A tryptophan near the end of the chain marks the site considered here, on a cupin from Chloroflexota. It lies on a strand, close to a loop bearing histidine, serine and tyrosine side chains. The binder is a nanobody, and its residues, like the target's, are numbered sequentially along the chain shown rather than by an antibody scheme. All structures and outcomes come from computation, not experiment.

Target sequence, possibly one domain of the protein: MPAEAVHTRHQPGTSRPTDDALETLIRAEGVEPHWWSNTGGDRYQLHQHSYHKVLYCAAGSVTFQLPGSGEQILLRPGDRLDLPPGIGHTAFVGRDGVRCVEGWVP

Starting nanobody: EVQLVESGGGLVQPGGSLRLSCTTSTSLSSFFAVGWYRQAPGKQRELVASIFRSGATNYADSMKGRFTISRDNARNTVFLEMNNLTTEDTAVYYCNAEDPPIGLSEYQYWGQGTQVTVSS

Modelled complex:
Amino acid sequence: MPAEAVHTRHQPGTSRPTDDALETLIRAEGVEPHWWSNTGGDRYQLHQHSYHKVLYCAAGSVTFQLPGSGEQILLRPGDRLDLPPGIGHTAFVGRDGVRCVEGWVP
Amino acid sequence: EVQLVESGGGLVQPGGSLRLSCTTSTSLSSFFAVGWYRQAPGKQRELVASIFRSGATNYADSMKGRFTISRDNARNTVFLEMNNLTTEDTAVYYCNAEDPPIGLSEYQYWGQGTQVTVSS
Repeated sequence: MPAEAVHTRHQPGTSRPTDDALETLIRAEGVEPHWWSNTGGDRYQLHQHSYHKVLYCAAGSVTFQLPGSGEQILLRPGDRLDLPPGIGHTAFVGRDGVRCVEGWVP
Repeated sequence: EVQLVESGGGLVQPGGSLRLSCTTSTSLSSFFAVGWYRQAPGKQRELVASIFRSGATNYADSMKGRFTISRDNARNTVFLEMNNLTTEDTAVYYCNAEDPPIGLSEYQYWGQGTQVTVSS
């Protein structure tokens, strides 16, 4: 088997976890949580980064679009998204805004 | 204001080696990550390698074992050693530096690029 590689992965949540639970999940990846929020309807340009982003939605919603694969991924509270290094993506924030927490894994 | 200056590109035969350098105008420790992307004609720009503030490194799968990223913090310089080059490595190589994002926004800085041509 090749060395573990990060792949784009969407993990739907089964319940709405607390902020503390989400921070614990981020810290289990060996990194610190960083919270952010956006106003409904905000859109973000195509970009990428050299780290693996681990992202959880805590409130509201956001949809990511991955032009390379054509995937659209809606995150609702409790959902997790893994964005591998170098993967281009855009984002659209749901009508009621979004609050997320993320970690930046080297 | 932030400037990234690449050097070390050139023409090399298949199987050859090159060492790219990227000198930053500010301390390397001010960035979350500094690394290299490349873009061949008609292709999308792709991540090659990155070195993080912590010292951790990341390589695209196709570069593992052939390329090595390293840094000299005292000289504000990041290096990419490229070995066993093939014609598929022909591209413009860009230095990239990243701040951590804030929300969905992020700041990144790019050099002007240095051409690497692998040809017999």

In the starting model, the binder's Phe32 (CDR1) and Pro101 (CDR3) rest against target Tyr51 and Trp104, while its Phe52 (CDR2) lies across target Ser50, Tyr51 and Pro106. Binder Ser50 and Glu98 hydrogen-bond to target Ser50, and binder Leu104 occupies a hydrophobic pocket formed by target Trp36, Tyr44, Phe64 and Ala91. Every substitution below is made in the binder, and "the parent" is the best design up to that point.

## Design 1: positions 50, 104 and 105

Against the target, glycine in place of Ser50, isoleucine in place of Leu104 and alanine in place of Ser105 make for a worse predicted binder. Glycine has no hydroxyl to bond with target Ser50, and alanine gives up a faint contact with target Tyr44. Isoleucine keeps target Trp36 and Tyr44 but loses Phe64 and Ala91, perhaps because it branches too near the backbone to fill the pocket. The starting design remains the parent.

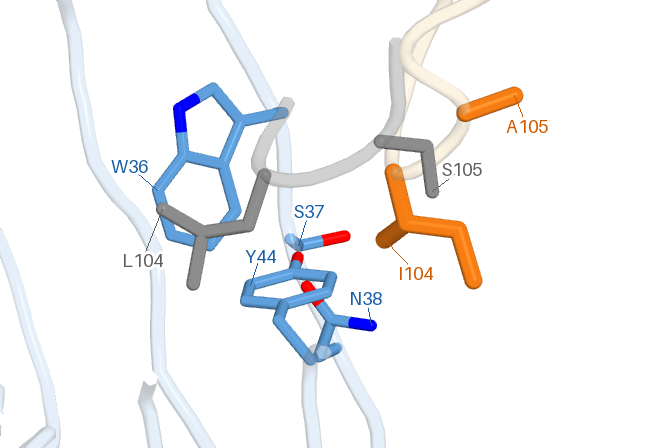
Isoleucine in place of Leu104 and alanine in place of Ser105 near target Trp36 and Tyr44, with the old binder overlaid on the new pose, old side chains gray, new ones orange and target residues blue. Throughout, dashed lines are the polar contacts of just the one model drawn; some don't hold up in repeat predictions, and the text doesn't count them.

## Design 2: position 52

With proline in place of Phe52, the binder likely ranks far below the parent. The phenyl ring had covered target Ser50, Tyr51 and Pro106, whereas the variant cannot be placed reliably. Proline removes a backbone NH and restricts the chain, so it may distort CDR2 as well as reduce packing.

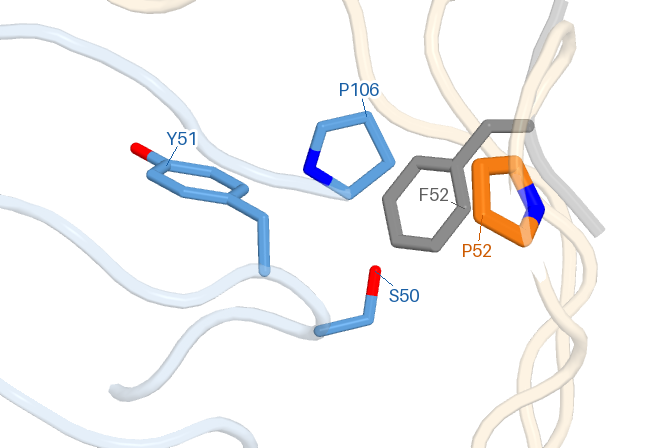
Proline in place of Phe52, with target Ser50, Tyr51 and Pro106.

## Design 3: position 98

The variant with proline in place of Glu98 is predicted to be a much weaker binder. In the parent, this CDR3 glutamate lies against target His49 and hydrogen-bonds to both the backbone and side chain of target Ser50. Proline's side chain can form neither bond and may also bend the base of CDR3. No dependable pose emerges.

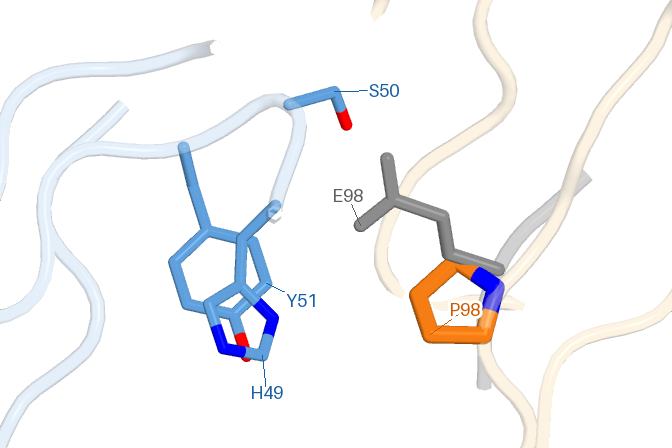
Proline in place of Glu98, with target His49, Ser50 and Tyr51.

## Design 4: positions 58, 102 and 106

Tyrosine in place of Asn58, proline in place of Ile102 and threonine in place of Glu106 together seem to help predicted binding. In CDR2, tyrosine forfeits a hydrogen bond to the backbone of target Ser50 but stays against target Pro85, a good partner for an aromatic ring. In CDR3, threonine settles on target His47, which glutamate only grazed. Position 102 has no persistent contact before or after, though proline may stiffen the loop. The credit cannot be divided, and all three substitutions pass into the new parent.

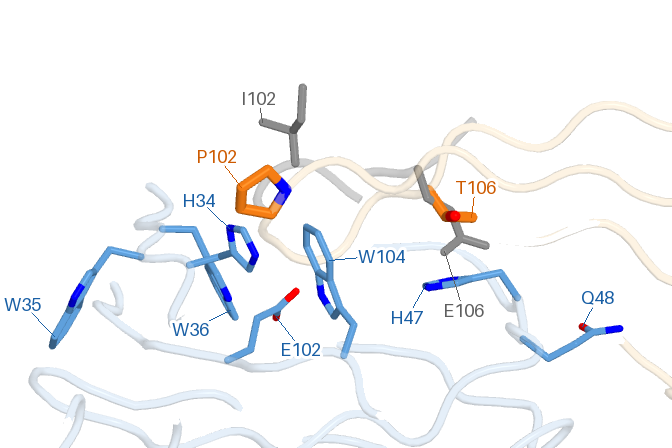
Threonine in place of Glu106 and proline in place of Ile102, with target His34, Trp36, His47 and Trp104.

## Design 5: positions 32, 98 and 104

Once glutamine in place of Phe32, leucine in place of Glu98 and tyrosine in place of Leu104 are introduced, the binder is expected to bind far more loosely. Its placement becomes uncertain. Glutamine removes the ring that met target Tyr51 and Trp104, leucine cannot reproduce the side-chain bonds to target Ser50, and tyrosine may be too large for the pocket. Any of these could be responsible.

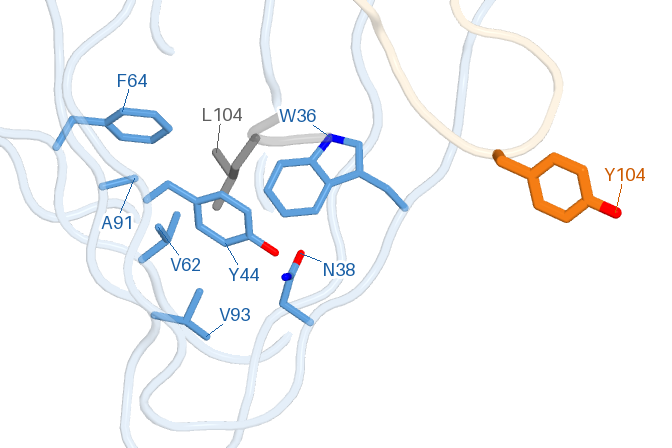
Tyrosine in place of Leu104, overlaid on the parent's pose among target Trp36, Tyr44, Phe64 and Ala91.

## Design 6: positions 32, 100 and 104

According to the model, valine in place of Phe32, phenylalanine in place of Pro100 and isoleucine in place of Leu104 likely diminish binding greatly. The original residues at 32 and 100 both touched target Trp104, and the leucine filled the pocket. The replacements are all hydrophobic, yet the complex has no well-defined arrangement, suggesting that shape matters as well as apolar character.

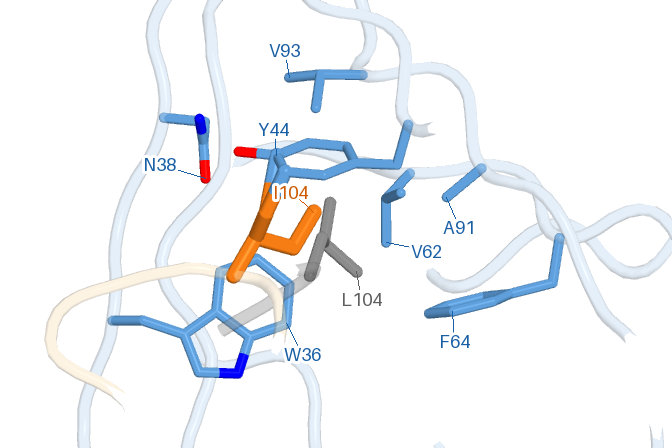
Isoleucine in place of Leu104, with target Trp36, Tyr44, Phe64 and Ala91.

## Design 7: position 101

Against the target, valine in place of Pro101 makes for a better predicted binder. Like the proline in the current parent, valine only brushes target Glu102 and Trp104, so its own contacts do not explain the gain. Binder Phe32 now also reaches target Pro106, which may reflect a small adjustment of the loops. This design becomes the parent.

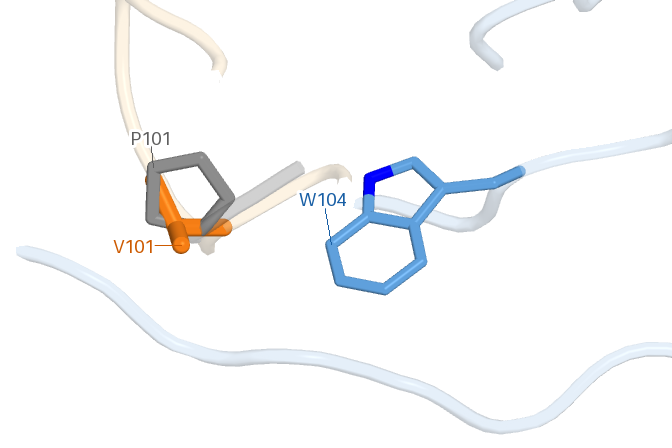
Valine in place of Pro101, with target Trp104.

## Design 8: positions 52, 58 and 103

With leucine in place of Phe52, valine in place of Tyr58 and glutamine in place of Gly103, the binder likely ranks well below the parent. Leucine retains target Pro106 but leaves Ser50 and Tyr51, and valine offers target Pro85 a smaller surface. Glutamine preserves the CDR3 backbone bond to target Lys53, and binder Thr106 gains a hydrogen bond to target Tyr51. Reduced CDR2 packing or strain at the former glycine could account for the decline.

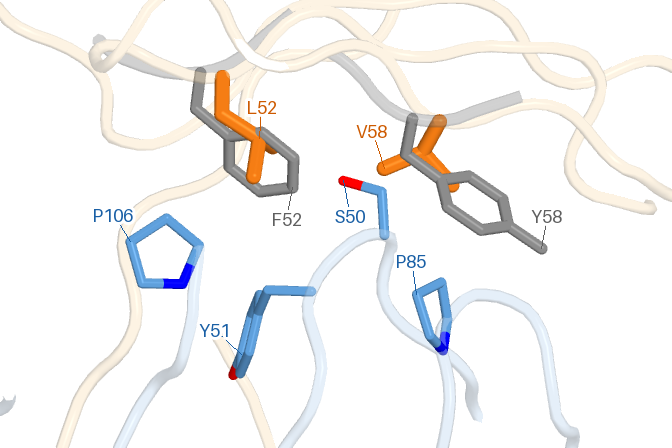
Leucine in place of Phe52 and valine in place of Tyr58, with target Ser50, Tyr51, Pro85 and Pro106.

## Design 9: positions 33, 54 and 103

The variant with lysine in place of Ala33, tyrosine in place of Ser54 and phenylalanine in place of Gly103 is modelled as a far weaker binder. The alanine and serine lay just within reach of target Ser50 and Pro106, respectively, and the glycine's backbone bonded to target Lys53. Each replacement is much larger, so crowding may explain why no credible pose is found.

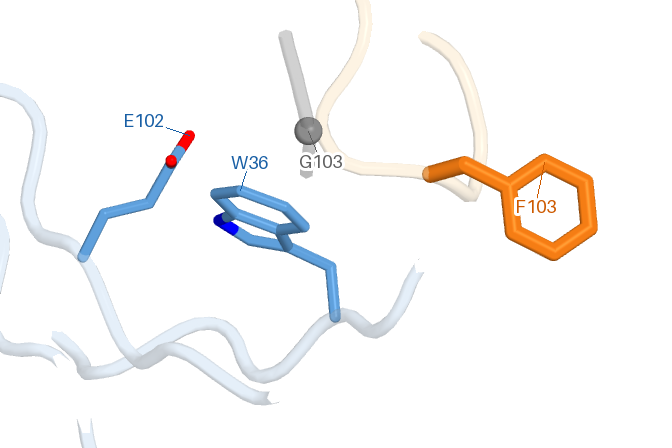
Phenylalanine in place of Gly103, overlaid on the parent's pose beside target Trp36 and Glu102.

## Design 10: positions 32, 52 and 58

Methionine in place of Phe32, leucine in place of Phe52 and lysine in place of Tyr58 seem to hurt predicted binding severely. They remove the aromatic rings that faced target Tyr51, Trp104, Pro106 and Pro85, and the binder's position is left unresolved. Flexible chains probably match these ring surfaces less well.

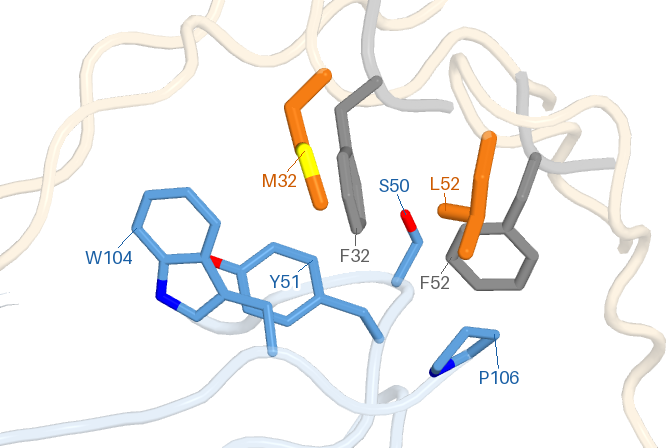
Methionine in place of Phe32 and leucine in place of Phe52, with target Ser50, Tyr51, Trp104 and Pro106.

## Design 11: positions 52, 58 and 103

Once methionine in place of Phe52, arginine in place of Tyr58 and leucine in place of Gly103 are introduced, predicted binding is much looser. The model cannot settle on a complex. As in design 8, CDR2 loses the rings that met target Tyr51 and Pro85 while a side chain is added where CDR3 approaches target Lys53, so the two effects remain inseparable.

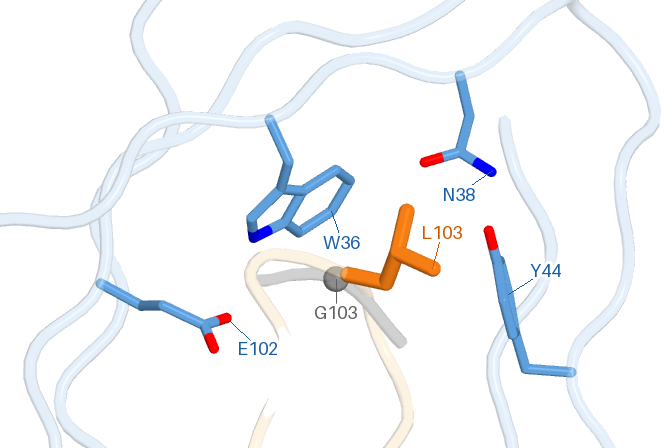
Leucine in place of Gly103, with target Trp36, Asn38, Tyr44 and Glu102.

## Design 12: positions 50, 101 and 102

In the model, glutamate in place of Ser50, isoleucine in place of Val101 and threonine in place of Pro102 likely diminish binding sharply. No trustworthy pose results. In the current parent, binder Pro102 nestles against target His34, Trp36 and Trp104, an aromatic surface that a polar threonine may suit poorly. Glutamate may be too long to reproduce the serine's bond to target Ser50, while position 101 had little contact to lose.

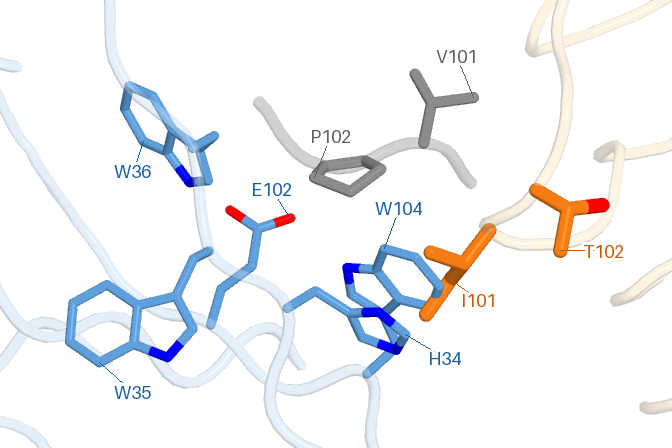
Threonine in place of Pro102 and isoleucine in place of Val101, overlaid on the parent's pose near target His34, Trp36 and Trp104.

## Design 13: positions 100, 103 and 106

Against the target, isoleucine in place of Pro100, tyrosine in place of Gly103 and glycine in place of Thr106 make for a far worse predicted binder. Isoleucine leaves target Tyr51 and scarcely meets Trp104, tyrosine loses the backbone bond to target Lys53, and glycine drops light contacts with target His47 and Tyr51. Binder Phe32 also parts from target Pro106, and binder Pro102 from target Trp36. Such widespread losses suggest that CDR3 no longer seats properly.

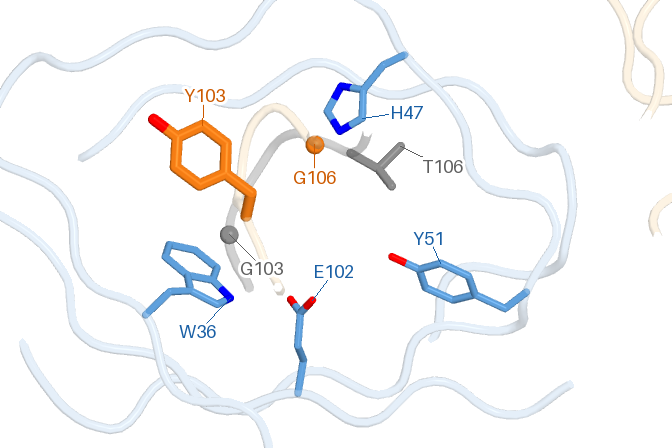
Tyrosine in place of Gly103 and glycine in place of Thr106, with target Trp36, His47, Tyr51 and Glu102.

## Design 14: positions 98, 102 and 105

With asparagine in place of Glu98, arginine in place of Pro102 and asparagine in place of Ser105, the binder likely ranks far beneath the parent. Its orientation on the target is uncertain. Position 98 loses the carboxylate that bonded to target Ser50, and a long, charged chain replaces the compact ring against target His34, Trp36 and Trp104. These seem likelier causes than the loss of a serine that only skimmed target Tyr44 and His47.

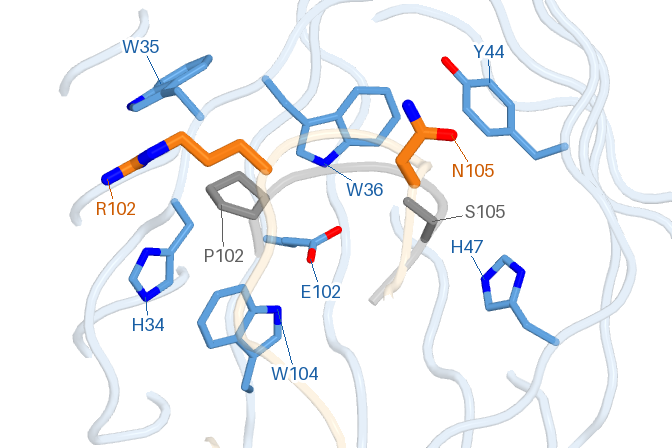
Arginine in place of Pro102 and asparagine in place of Ser105, with target His34, Trp36, Tyr44, His47 and Trp104.

## Design 15: positions 34, 52 and 98

The variant with phenylalanine in place of Val34, valine in place of Phe52 and aspartate in place of Glu98 is predicted to be a stronger binder. The new CDR1 phenylalanine only grazes target Ser50, where the old valine had no lasting contact. Binder Val52 keeps just target Pro106, but binder Ala33 now lies against target Ser50 and Tyr51. Aspartate retains the bond to the backbone of target Ser50, loses the bond to its side chain, and trades target His49 for Tyr51.

In the framework, binder Tyr37 gains a hydrogen bond to target Ser50. Binder Leu47 and Ser50 lose contacts with that serine, and binder Arg45 loses a backbone bond to target Gln48. The shorter side chains may let the target loop settle differently, although no substitution is tested alone. All three are carried forward.

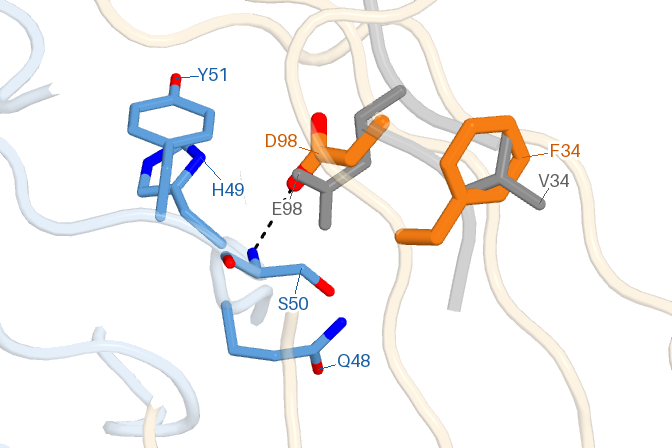
Aspartate in place of Glu98 and phenylalanine in place of Val34, with target Gln48, His49, Ser50 and Tyr51.

## Design 16: positions 32, 58 and 98

Tyrosine in place of Phe32, asparagine in place of Tyr58 and glutamate in place of Asp98 seem to hurt predicted binding considerably. Tyrosine bonds to the backbone of target Trp104 but loses target Pro106. Glutamate adds a bond to target His49, and asparagine still touches target Pro85, though with no ring. Binder Gly103 loses a backbone bond to target Glu102, and binder Thr106 shifts from target His47 to His49. Binder Ala56 and Ser105 gain packing, so the contacts explain the size of the drop only partly. New hydrogen bonds evidently do not guarantee improvement.

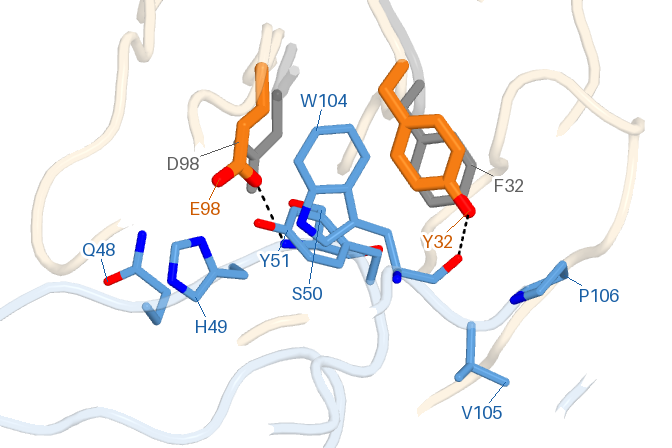
Glutamate in place of Asp98 and tyrosine in place of Phe32, with target His49, Ser50, Tyr51, Trp104 and Pro106.

## What the predictions favor

Design 15 is the best overall, with a confidently modelled interface and far better predicted binding than the starting nanobody. It carries Phe34, Val52, Tyr58, Asp98, Val101, Pro102 and Thr106.

Final nanobody: EVQLVESGGGLVQPGGSLRLSCTTSTSLSSFFAFGWYRQAPGKQRELVASIVRSGATYYADSMKGRFTISRDNARNTVFLEMNNLTTEDTAVYYCNADDPVPGLSTYQYWGQGTQVTVSS

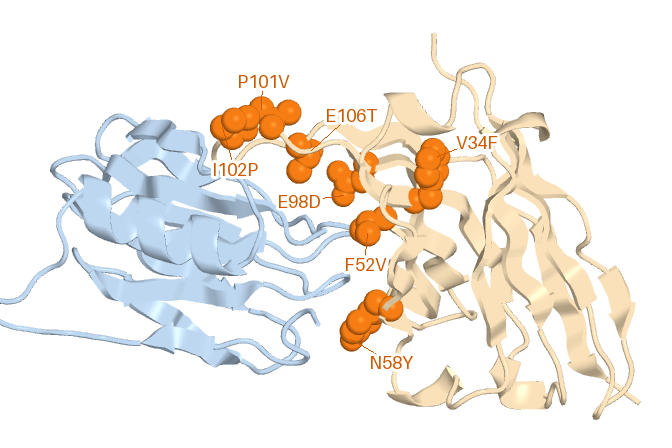
The final complex, with the target pale blue, the binder pale orange and side chains that differ from the start as orange spheres.

The predictions favor close-fitting apolar side chains against the target's rings. Binder Phe32 and Pro100 cover target Tyr51 and Trp104, binder Pro102 meets target His34, Trp36 and Trp104, and binder Leu104 fills the pocket. Binder Tyr58 rests on target Pro85, and binder Thr106 on target His47. Position 52 needs no ring in the final context, where valine suffices against target Pro106 and binder Ala33 lies against target Tyr51.

The target's loop calls for polar partners. In the final model, binder Tyr37, Ser50, Asn96 and Asp98 hydrogen-bond to target Ser50, although the serine's bond varies between models, and binder Gln108 bonds to target Gln48. A carboxylate is favored at binder position 98, and glycine at 103, where the backbone bonds to target Lys53 and Glu102.

The clearest substitutions to avoid are prolines at binder positions 52 and 98, each very damaging alone in the predictions. Bulk at 103, polar residues at 102, loss of the ring at 58, and replacement of Phe32, Pro100 or Leu104 are also disfavored, though that evidence comes only from combined substitutions.